The binder covered a largely hydrophobic stretch of β-strands on an archaeal pyridoxamine 5'-phosphate oxidase N-terminal domain-containing protein. An exposed strand edge bordered this surface, along with several lysines and a group of aromatic side chains.

Target sequence: MLMLSKEKMDFLKEARVGRIATIGYKNLHLVPICYAYDERNFYIATDKESVKAKNLRKNPEAVLLIDEYFEDWSKLKGIMIKGKVEIIEKGEEFKYGKDLLYKKYPQYEKEVPIKEGESVILKLEPKKIISWGWK

The starting design, a 63-residue minibinder: MDFKKYSRAIVKRAREESPDMTDDEEFFLVALMYHHFRAAADPDGKLAGGPPVLTFEKVEALM

Here is the predicted structure of the unmutated complex.
């Protein structure tokens, strides 16, 4: 069970863009993503045939980066989350992840509808948290 | 801008605040920072993040 301070949990809930690394053959695939955080897990929607989804079917390890950039590097802060992904294809957990994303990003449903059969939900369970700029 | 200086500063702070950070975790952090750093270093948006695929060898060279 990973414990985060309220300050860090609020940061993770409020930030709008994360970056995810997934593991391919002798490489990493890295892309920006939208995500929702419910204080336990991270939820990301993606095309079921995306590179990240294909990588995760072979190796469920993923790493998220959520950070803030400042020109004054003494103010840089961020959180890196190492975790294990369960791919949710349908049902109540699919709807739950979808609803969290639609709530956080009001434009999401209109711009990129999340649909069973076309999309999957990546449920990332955090296993380790690494942070900087909080002390 | 020197990515190695940027990433080493962040890694130093991360190890101080998370002393159980492993070399594998540093590896991921360097890769993810490189992806983000290239977007920040190109305000015209031509490097909309780093390349989407980094070989393990490339990541090691960035460290």
């Amino acid at each position: 069970m990973l414990m985060l301070s309220k300050e860090k949990m609020d940061f993770l809930k409020e930030a709008r863009v994360g970056r995810i690394a997934t593991i391919g053959y002798k490489n990493l695939h890295l892309v920006p993503i939208c995500y929702a955080y419910d204080e336990r897990n991270f939820y990301i929607a993606t095309d079921k045939e995306s590179v990240k989804a294909k990588n995760l079917r072979k190796n469920p390890e993923a790493v998220l980066l959520i950070d803030e950039y400042f020109e004054d590097w003494s103010k840089l802060k961020g959180i890196m989350i190492k975790g294990k992904v369960e791919i949710i294809e349908k049902g109540e957990e699919f709807k739950y992840g979808k609803d969290l994303l639609y709530k956080k990003y009001p434009q999401y449903e209109k711009e990129v509808p999340i649909k069973e059969g076309e999309s999957v939900i990546l449920k990332l369970e955090p296993k380790k948290i690494i942070s900087w700029g909080w002390k | 801008m020197d990515f190695k200086k940027y990433s080493r500063a962040i890694v130093k702070r991360a190890r101080e605040e998370s002393p159980d950070m492993t070399d594998d975790e540093e590896f991921f952090l360097v890769a993810l920072m490189y992806h983000h750093f290239r977007a920040a270093a190109d305000p015209d948006g031509k490097l909309a993040g780093g390349p989407p695929v980094l070989t393990f060898e490339k990541v090691e060279a960035l460290m």

The binder's first helix lay against target Y69, W73, L76 and W132. Its second helix crossed target A21, L30, V63 and L65, and a short strand leading into its third helix paired with the target's backbone at L28 and L30.

Every effect on binding described here, like every structure, was computed rather than measured. Each variant was made from the running best and compared with it, and its replacements were carried forward only if it did better.

## Variant 1: D20->T

D20->T left the binder about as likely to bind, by the model. This loop residue gave up its salt bridge to target K128 but kept a backbone hydrogen bond to the same lysine. The charge pair apparently added little.

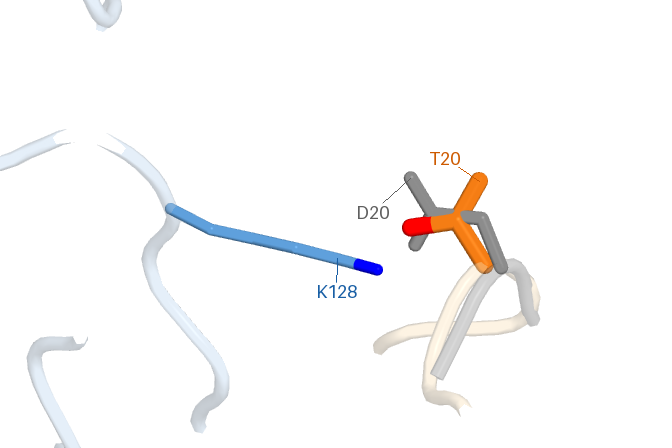
D20->T beside target K128, with the old side chain in gray, the new one in orange and the target in blue. Throughout, dashed lines are the polar contacts of just the one model drawn; the discussion ignores those that don't recur across predictions.

## Variant 2: I10->L and F27->T

With I10->L and F27->T, the model rated binding far less likely. In the first helix, I10 had rested against target L76 and W132, and in the second, F27 had covered target L28. The variant could not be placed reliably on the target. Either the altered branching at 10 or the loss of the ring at 27 could have spoiled a hydrophobic fit.

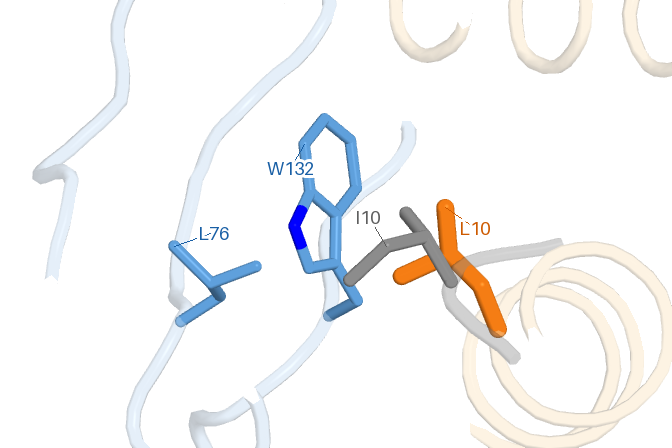
I10->L with target L76 and W132.

## Variant 3: E25->K and L32->Y

Combining E25->K and L32->Y in the second helix made predicted binding far less likely. E25 had formed salt bridges with target K82 and K128, while L32 had nestled among target R19, I20, A21, L30, V63 and L65. No dependable complex emerged. Lysine would face like charges and tyrosine might crowd the leucine's site, but the two effects were not separated.

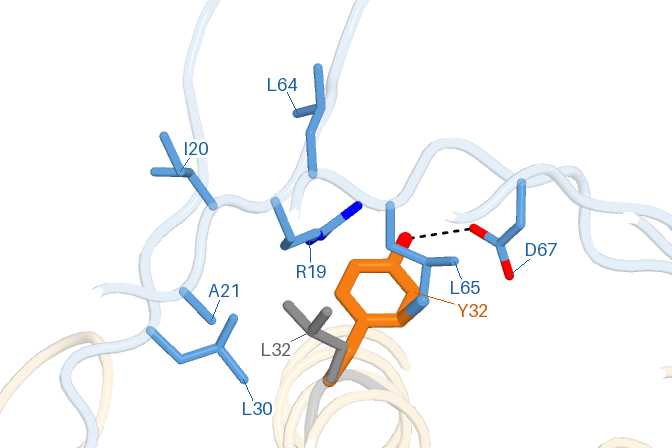
L32->Y among target residues including R19, A21, L30 and L65.

## Variant 4: H35->E and F56->R

The variant carrying H35->E and F56->R was less likely to bind, by the model. In the second helix, E35 retained histidine's contact with target L30 but not with V31. In the third, F56 had lain along target K26, N27 and L28 and made a backbone hydrogen bond to K26, whereas arginine only grazed that lysine. New contacts from binder M1 to target Y69 and binder P52 to target V31 evidently did not compensate.

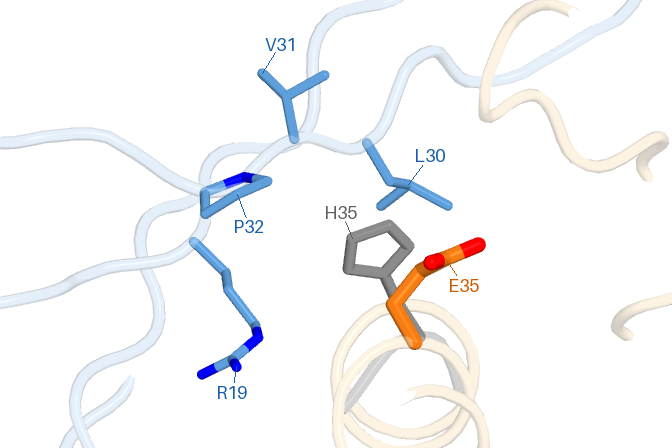
H35->E with target R19, L30, V31 and P32.

## Variant 5: E17->R

E17->R made no appreciable difference to the modelled likelihood of binding. This first-helix glutamate had touched target W132 and K135 and hydrogen-bonded to the backbone of G133 and W134. Arginine bonded to target S131 and the backbone of W134 and K135, but approached the positive charge of target K8. Binder A14 and S18 also lost contacts, so gains and losses may have cancelled.

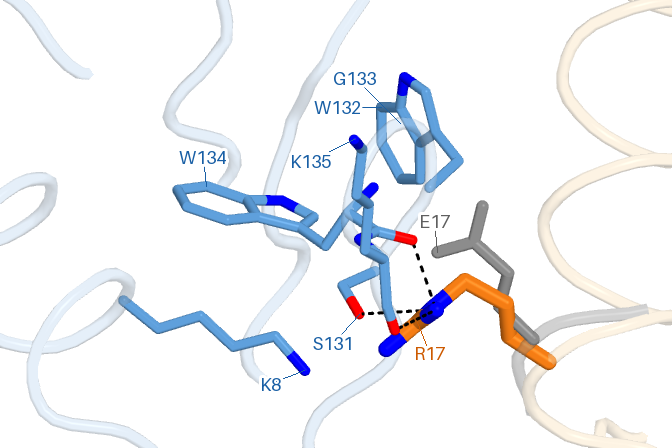
E17->R with target K8 and S131 through K135.

## Variant 6: L54->M and F56->S

After L54->M and F56->S, the design was far less likely to bind in the model, which found no trustworthy arrangement for the complex. In the binder's strand, L54 had paired with the backbone of target L28 and leaned on target L30. Serine also removed the ring that had covered target K26 through L28. Either replacement, or both, may have loosened this edge of the interface.

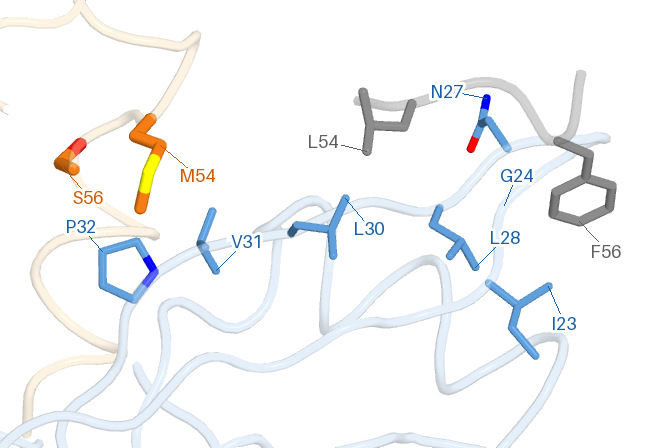
F56->S and L54->M laid onto the earlier design's pose, near target I23, N27, L28 and L30.

## Variant 7: L54->E

The single replacement L54->E made binding far less likely, by the model, and left the binder's position uncertain. Glutamate could in principle keep leucine's backbone bond to target L28, but it would bring a charge up against target L30. The strand therefore seemed to depend on side-chain contact as well as backbone pairing.

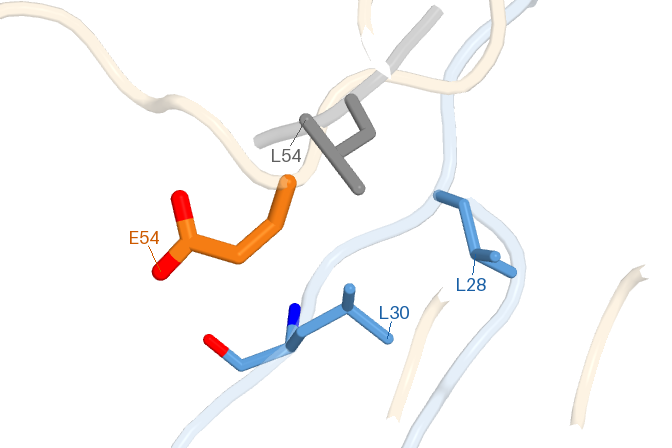
L54->E beside target L28 and L30.

## Variant 8: R13->H

With R13->H, the predicted chance of binding stayed about level. Arginine had reached from the first helix to hydrogen-bond with the backbone of target W73, while histidine merely brushed target S131 and W132. Binder K5 picked up contact with target W73, and binder E17 with target S131, which may have offset the lost bond.

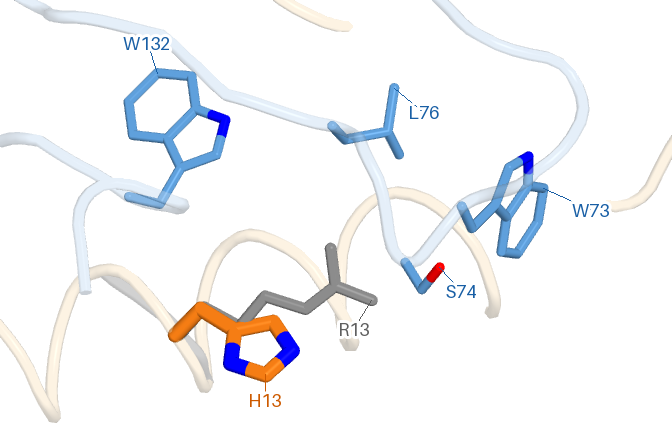
R13->H with target W73, S74, L76 and W132.

## Variant 9: L54->T

L54->T produced a design that the model judged far less likely to bind and could not dock with any certainty. Threonine is uncharged and generally suits strands, but it is shorter and more polar than leucine. Taken with the glutamate result, this suggested that position 54 needed enough hydrophobic bulk to cover target L30.

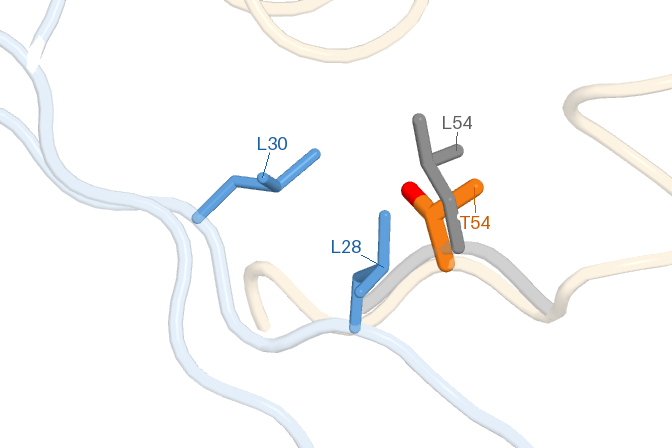
L54->T beside target L28 and L30.

## Variant 10: F56->Q

When F56->Q was tried alone, modelled binding became far less likely, with no well-defined complex. Glutamine offers a flexible polar chain where phenylalanine had laid a flat ring along target K26, N27 and L28. All three variants with a polar residue here fared worse, consistent with a need for that nonpolar surface, although only this one isolated the position.

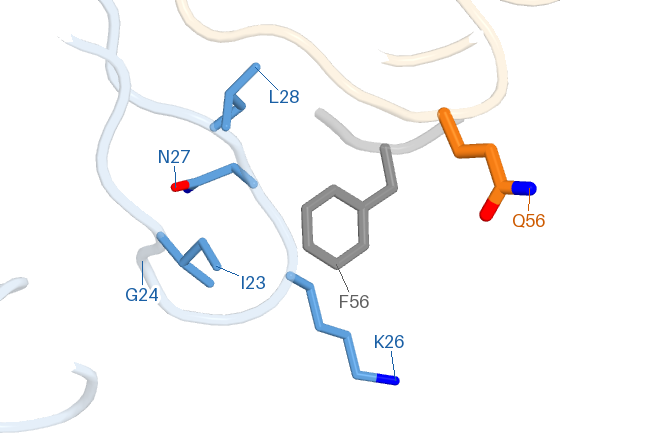
F56->Q with target I23, G24, K26, N27 and L28.

## Variant 11: E25->D

E25->D made the design more likely to bind, by the model, and this variant became the running best. Aspartate kept the salt bridges to target K82 and K128 and the contact with target I130. Nearby, binder D24 gained a salt bridge to target K82, and binder F28 settled against the same lysine. The shorter acid may have let the start of the second helix fit this basic patch more closely.

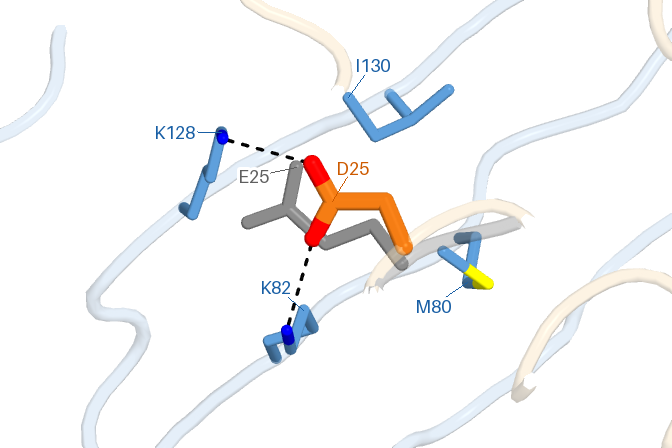
E25->D with target M80, K82, K128 and I130.

## Variant 12: F28->W

F28->W left the binder less likely to bind than the running best, in the model's estimate. From the second helix, phenylalanine had contacted target I23, L28, V63 and K82. Tryptophan added target A21 and M80 but let go of K82, and binder F56 lost its backbone bond to target K26. The larger ring may have gained its reach by displacing the neighbouring part of the interface.

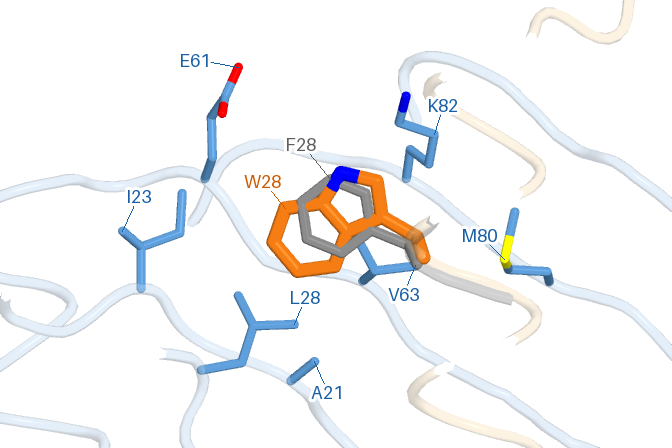
F28->W among target residues including A21, I23, L28, V63, M80 and K82.

## Variant 13: A14->Y and T22->S

Together, A14->Y and T22->S made predicted binding far less likely. Alanine had sat against target W132, and tyrosine hydrogen-bonded to it while spreading onto target G78, I130 and S131. Despite further gains elsewhere, binder Y6 lost target Y69 and L76, and binder I10 also lost L76. Loop position 22 only skimmed target K128 with either side chain. Tyrosine levering the first helix away is a plausible explanation, though it was never tested alone.

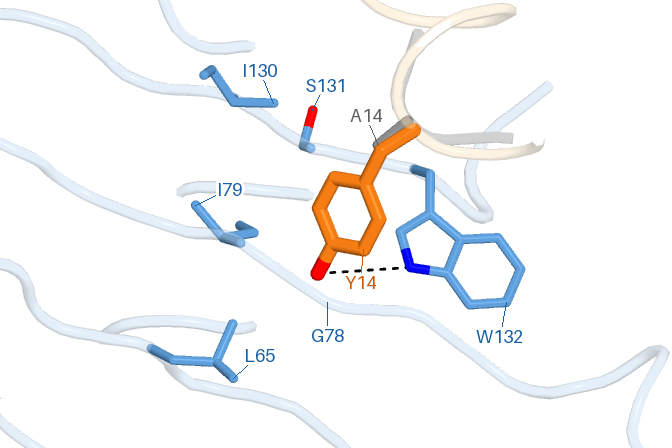
A14->Y with target residues including G78, I130, S131 and W132.

## Variant 14: R13->Q

Following R13->Q, the model found binding about as likely as before. Like histidine, glutamine dropped the hydrogen bond to the backbone of target W73, making only glancing contact with target S131, W132 and G133. Both replacements implied that this bond was dispensable.

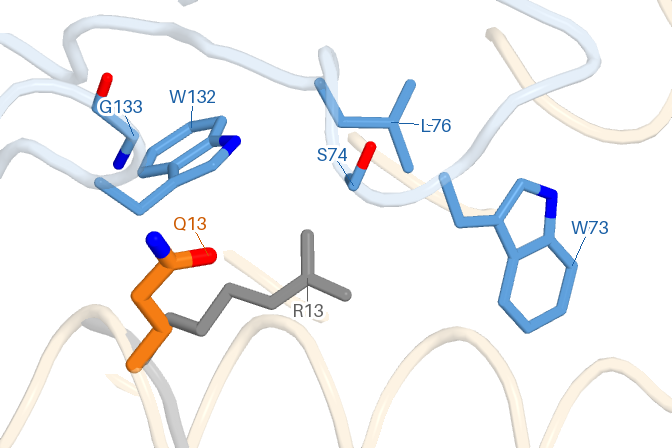
R13->Q with target W73, S74, L76, W132 and G133.

## Variant 15: P52->L

P52->L gave a design more likely to bind, by the model, and was carried forward with E25->D. Leucine preserved the strand's backbone hydrogen bond to target L30 and added side-chain contact with it. Binder A31 also met target L30, binder H35 hydrogen-bonded to target R19, and binder K5 reached target W73. Fuller burial of target L30 probably helped, and leucine generally suits a strand better than proline does.

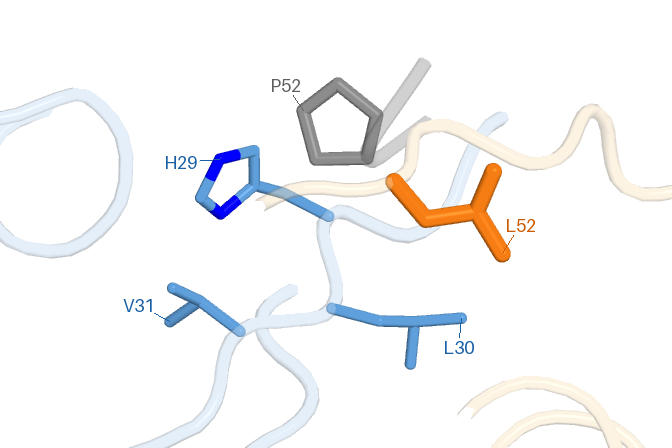
P52->L beside target H29, L30 and V31.

## Variant 16: A41->N

A41->N did little to the computed likelihood of binding and was not retained at this step. The second-helix alanine had no consistent target contact, and asparagine came just within reach of target Y69. Binder E17 meanwhile lost a hydrogen bond to the backbone of target K135, with no evident net cost.

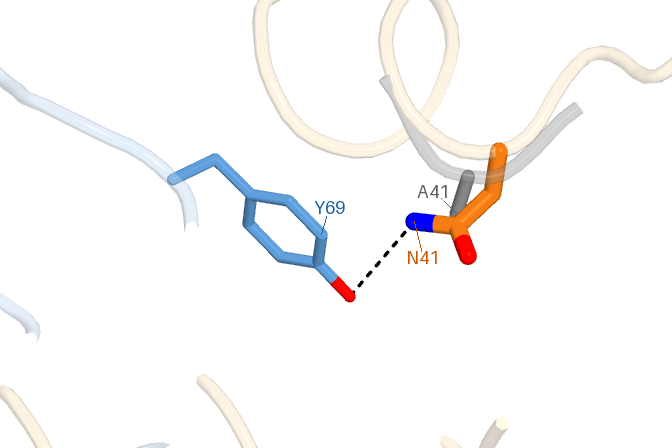
A41->N near target Y69.

## Variant 17: E17->R

Repeated on the running best with D25 and L52, E17->R made binding less likely, by the model. Glutamate here had bonded to the backbone of target G133, W134 and K135. Arginine kept the bonds to W134 and K135 and again approached target K8, but lacked its earlier bond to target S131. Binder S18 also lost its bond to that serine's backbone. A previously neutral replacement thus carried a cost, perhaps because less offset the repulsion.

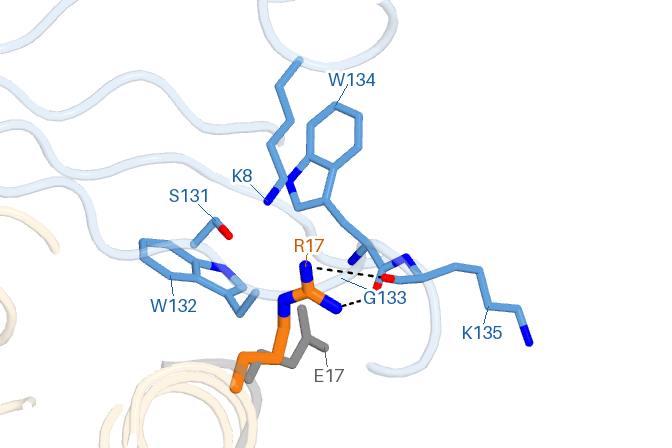
E17->R near target K8 and the segment from S131 to K135.

## Variant 18: V53->L

With V53->L, the design was about equally likely to bind in the model. Leucine kept this strand position's contact with target N27 and extended to target H29, while binder K5 slipped away from target W73. The extra reach brought no apparent advantage, and valine stayed.

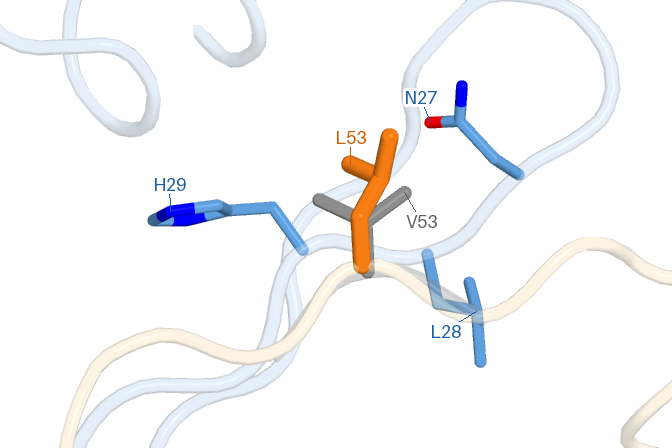
V53->L with target N27, L28 and H29.

## Variant 19: M33->L and A41->N

Pairing M33->L with A41->N in the second helix made the design more likely to bind, by the model, and both were kept. Methionine had lightly touched target L65, and leucine made similarly faint contact with target L65, D67 and W132. N41 now hydrogen-bonded to target Y69. Since A41->N alone had been neutral on the same running best, the gain seemed to require M33->L, alone or in combination. Leucine's slight contacts did not explain it, though it may have adjusted how the helix sat.

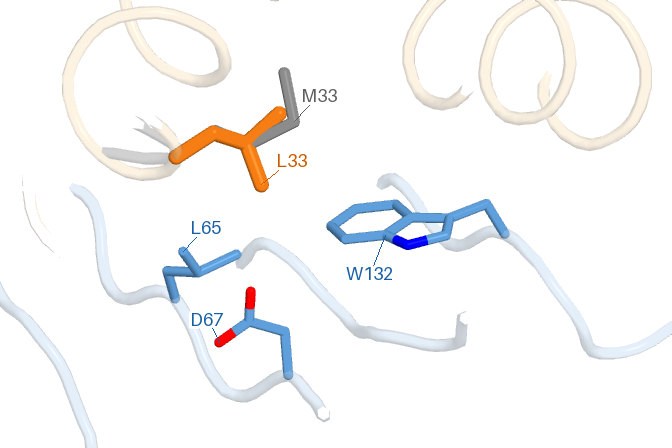
M33->L with target L65, D67 and W132.

## The final design and what the target favored

The best design overall: MDFKKYSRAIVKRAREESPDMTDDDEFFLVALLYHHFRAANDPDGKLAGGPLVLTFEKVEALM

It carried E25->D, M33->L, A41->N and P52->L. By the model, it was far more likely to bind than the starting design, and its interface was predicted with confidence.

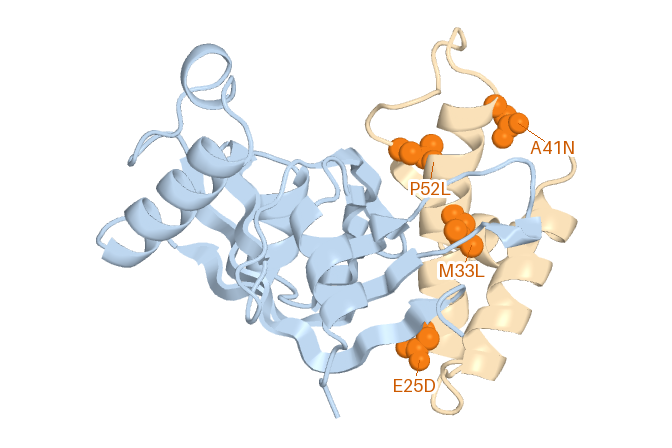
The whole final complex, with the target in pale blue, the binder in pale orange and the side chains that differ from the start as orange spheres.

The predictions favored a binder that paired with the target's backbone from K26 to L30 and covered that edge with hydrophobic side chains: leucine at binder positions 52 and 54, and phenylalanine at 56. In the second helix, they preferred phenylalanine to tryptophan at 28, and aspartate to glutamate at 25, facing target K82 and K128. Binder L33 and N41 were favored as a pair. Binder I10, A14, F27 and L32 supplied further nonpolar contacts and H35 lay by target R19 and L30, but the case for keeping these rested on double replacements. Binder positions 13, 20 and 53 tolerated the alternatives tried.

The predictions argued most directly against polar or charged side chains at binder positions 54 and 56, extra bulk at 28, and arginine at 17, which was neutral at best near target K8. With less certainty, they also argued against tyrosine at 14 or 32 and a positive charge at 25, opposite the target's lysines.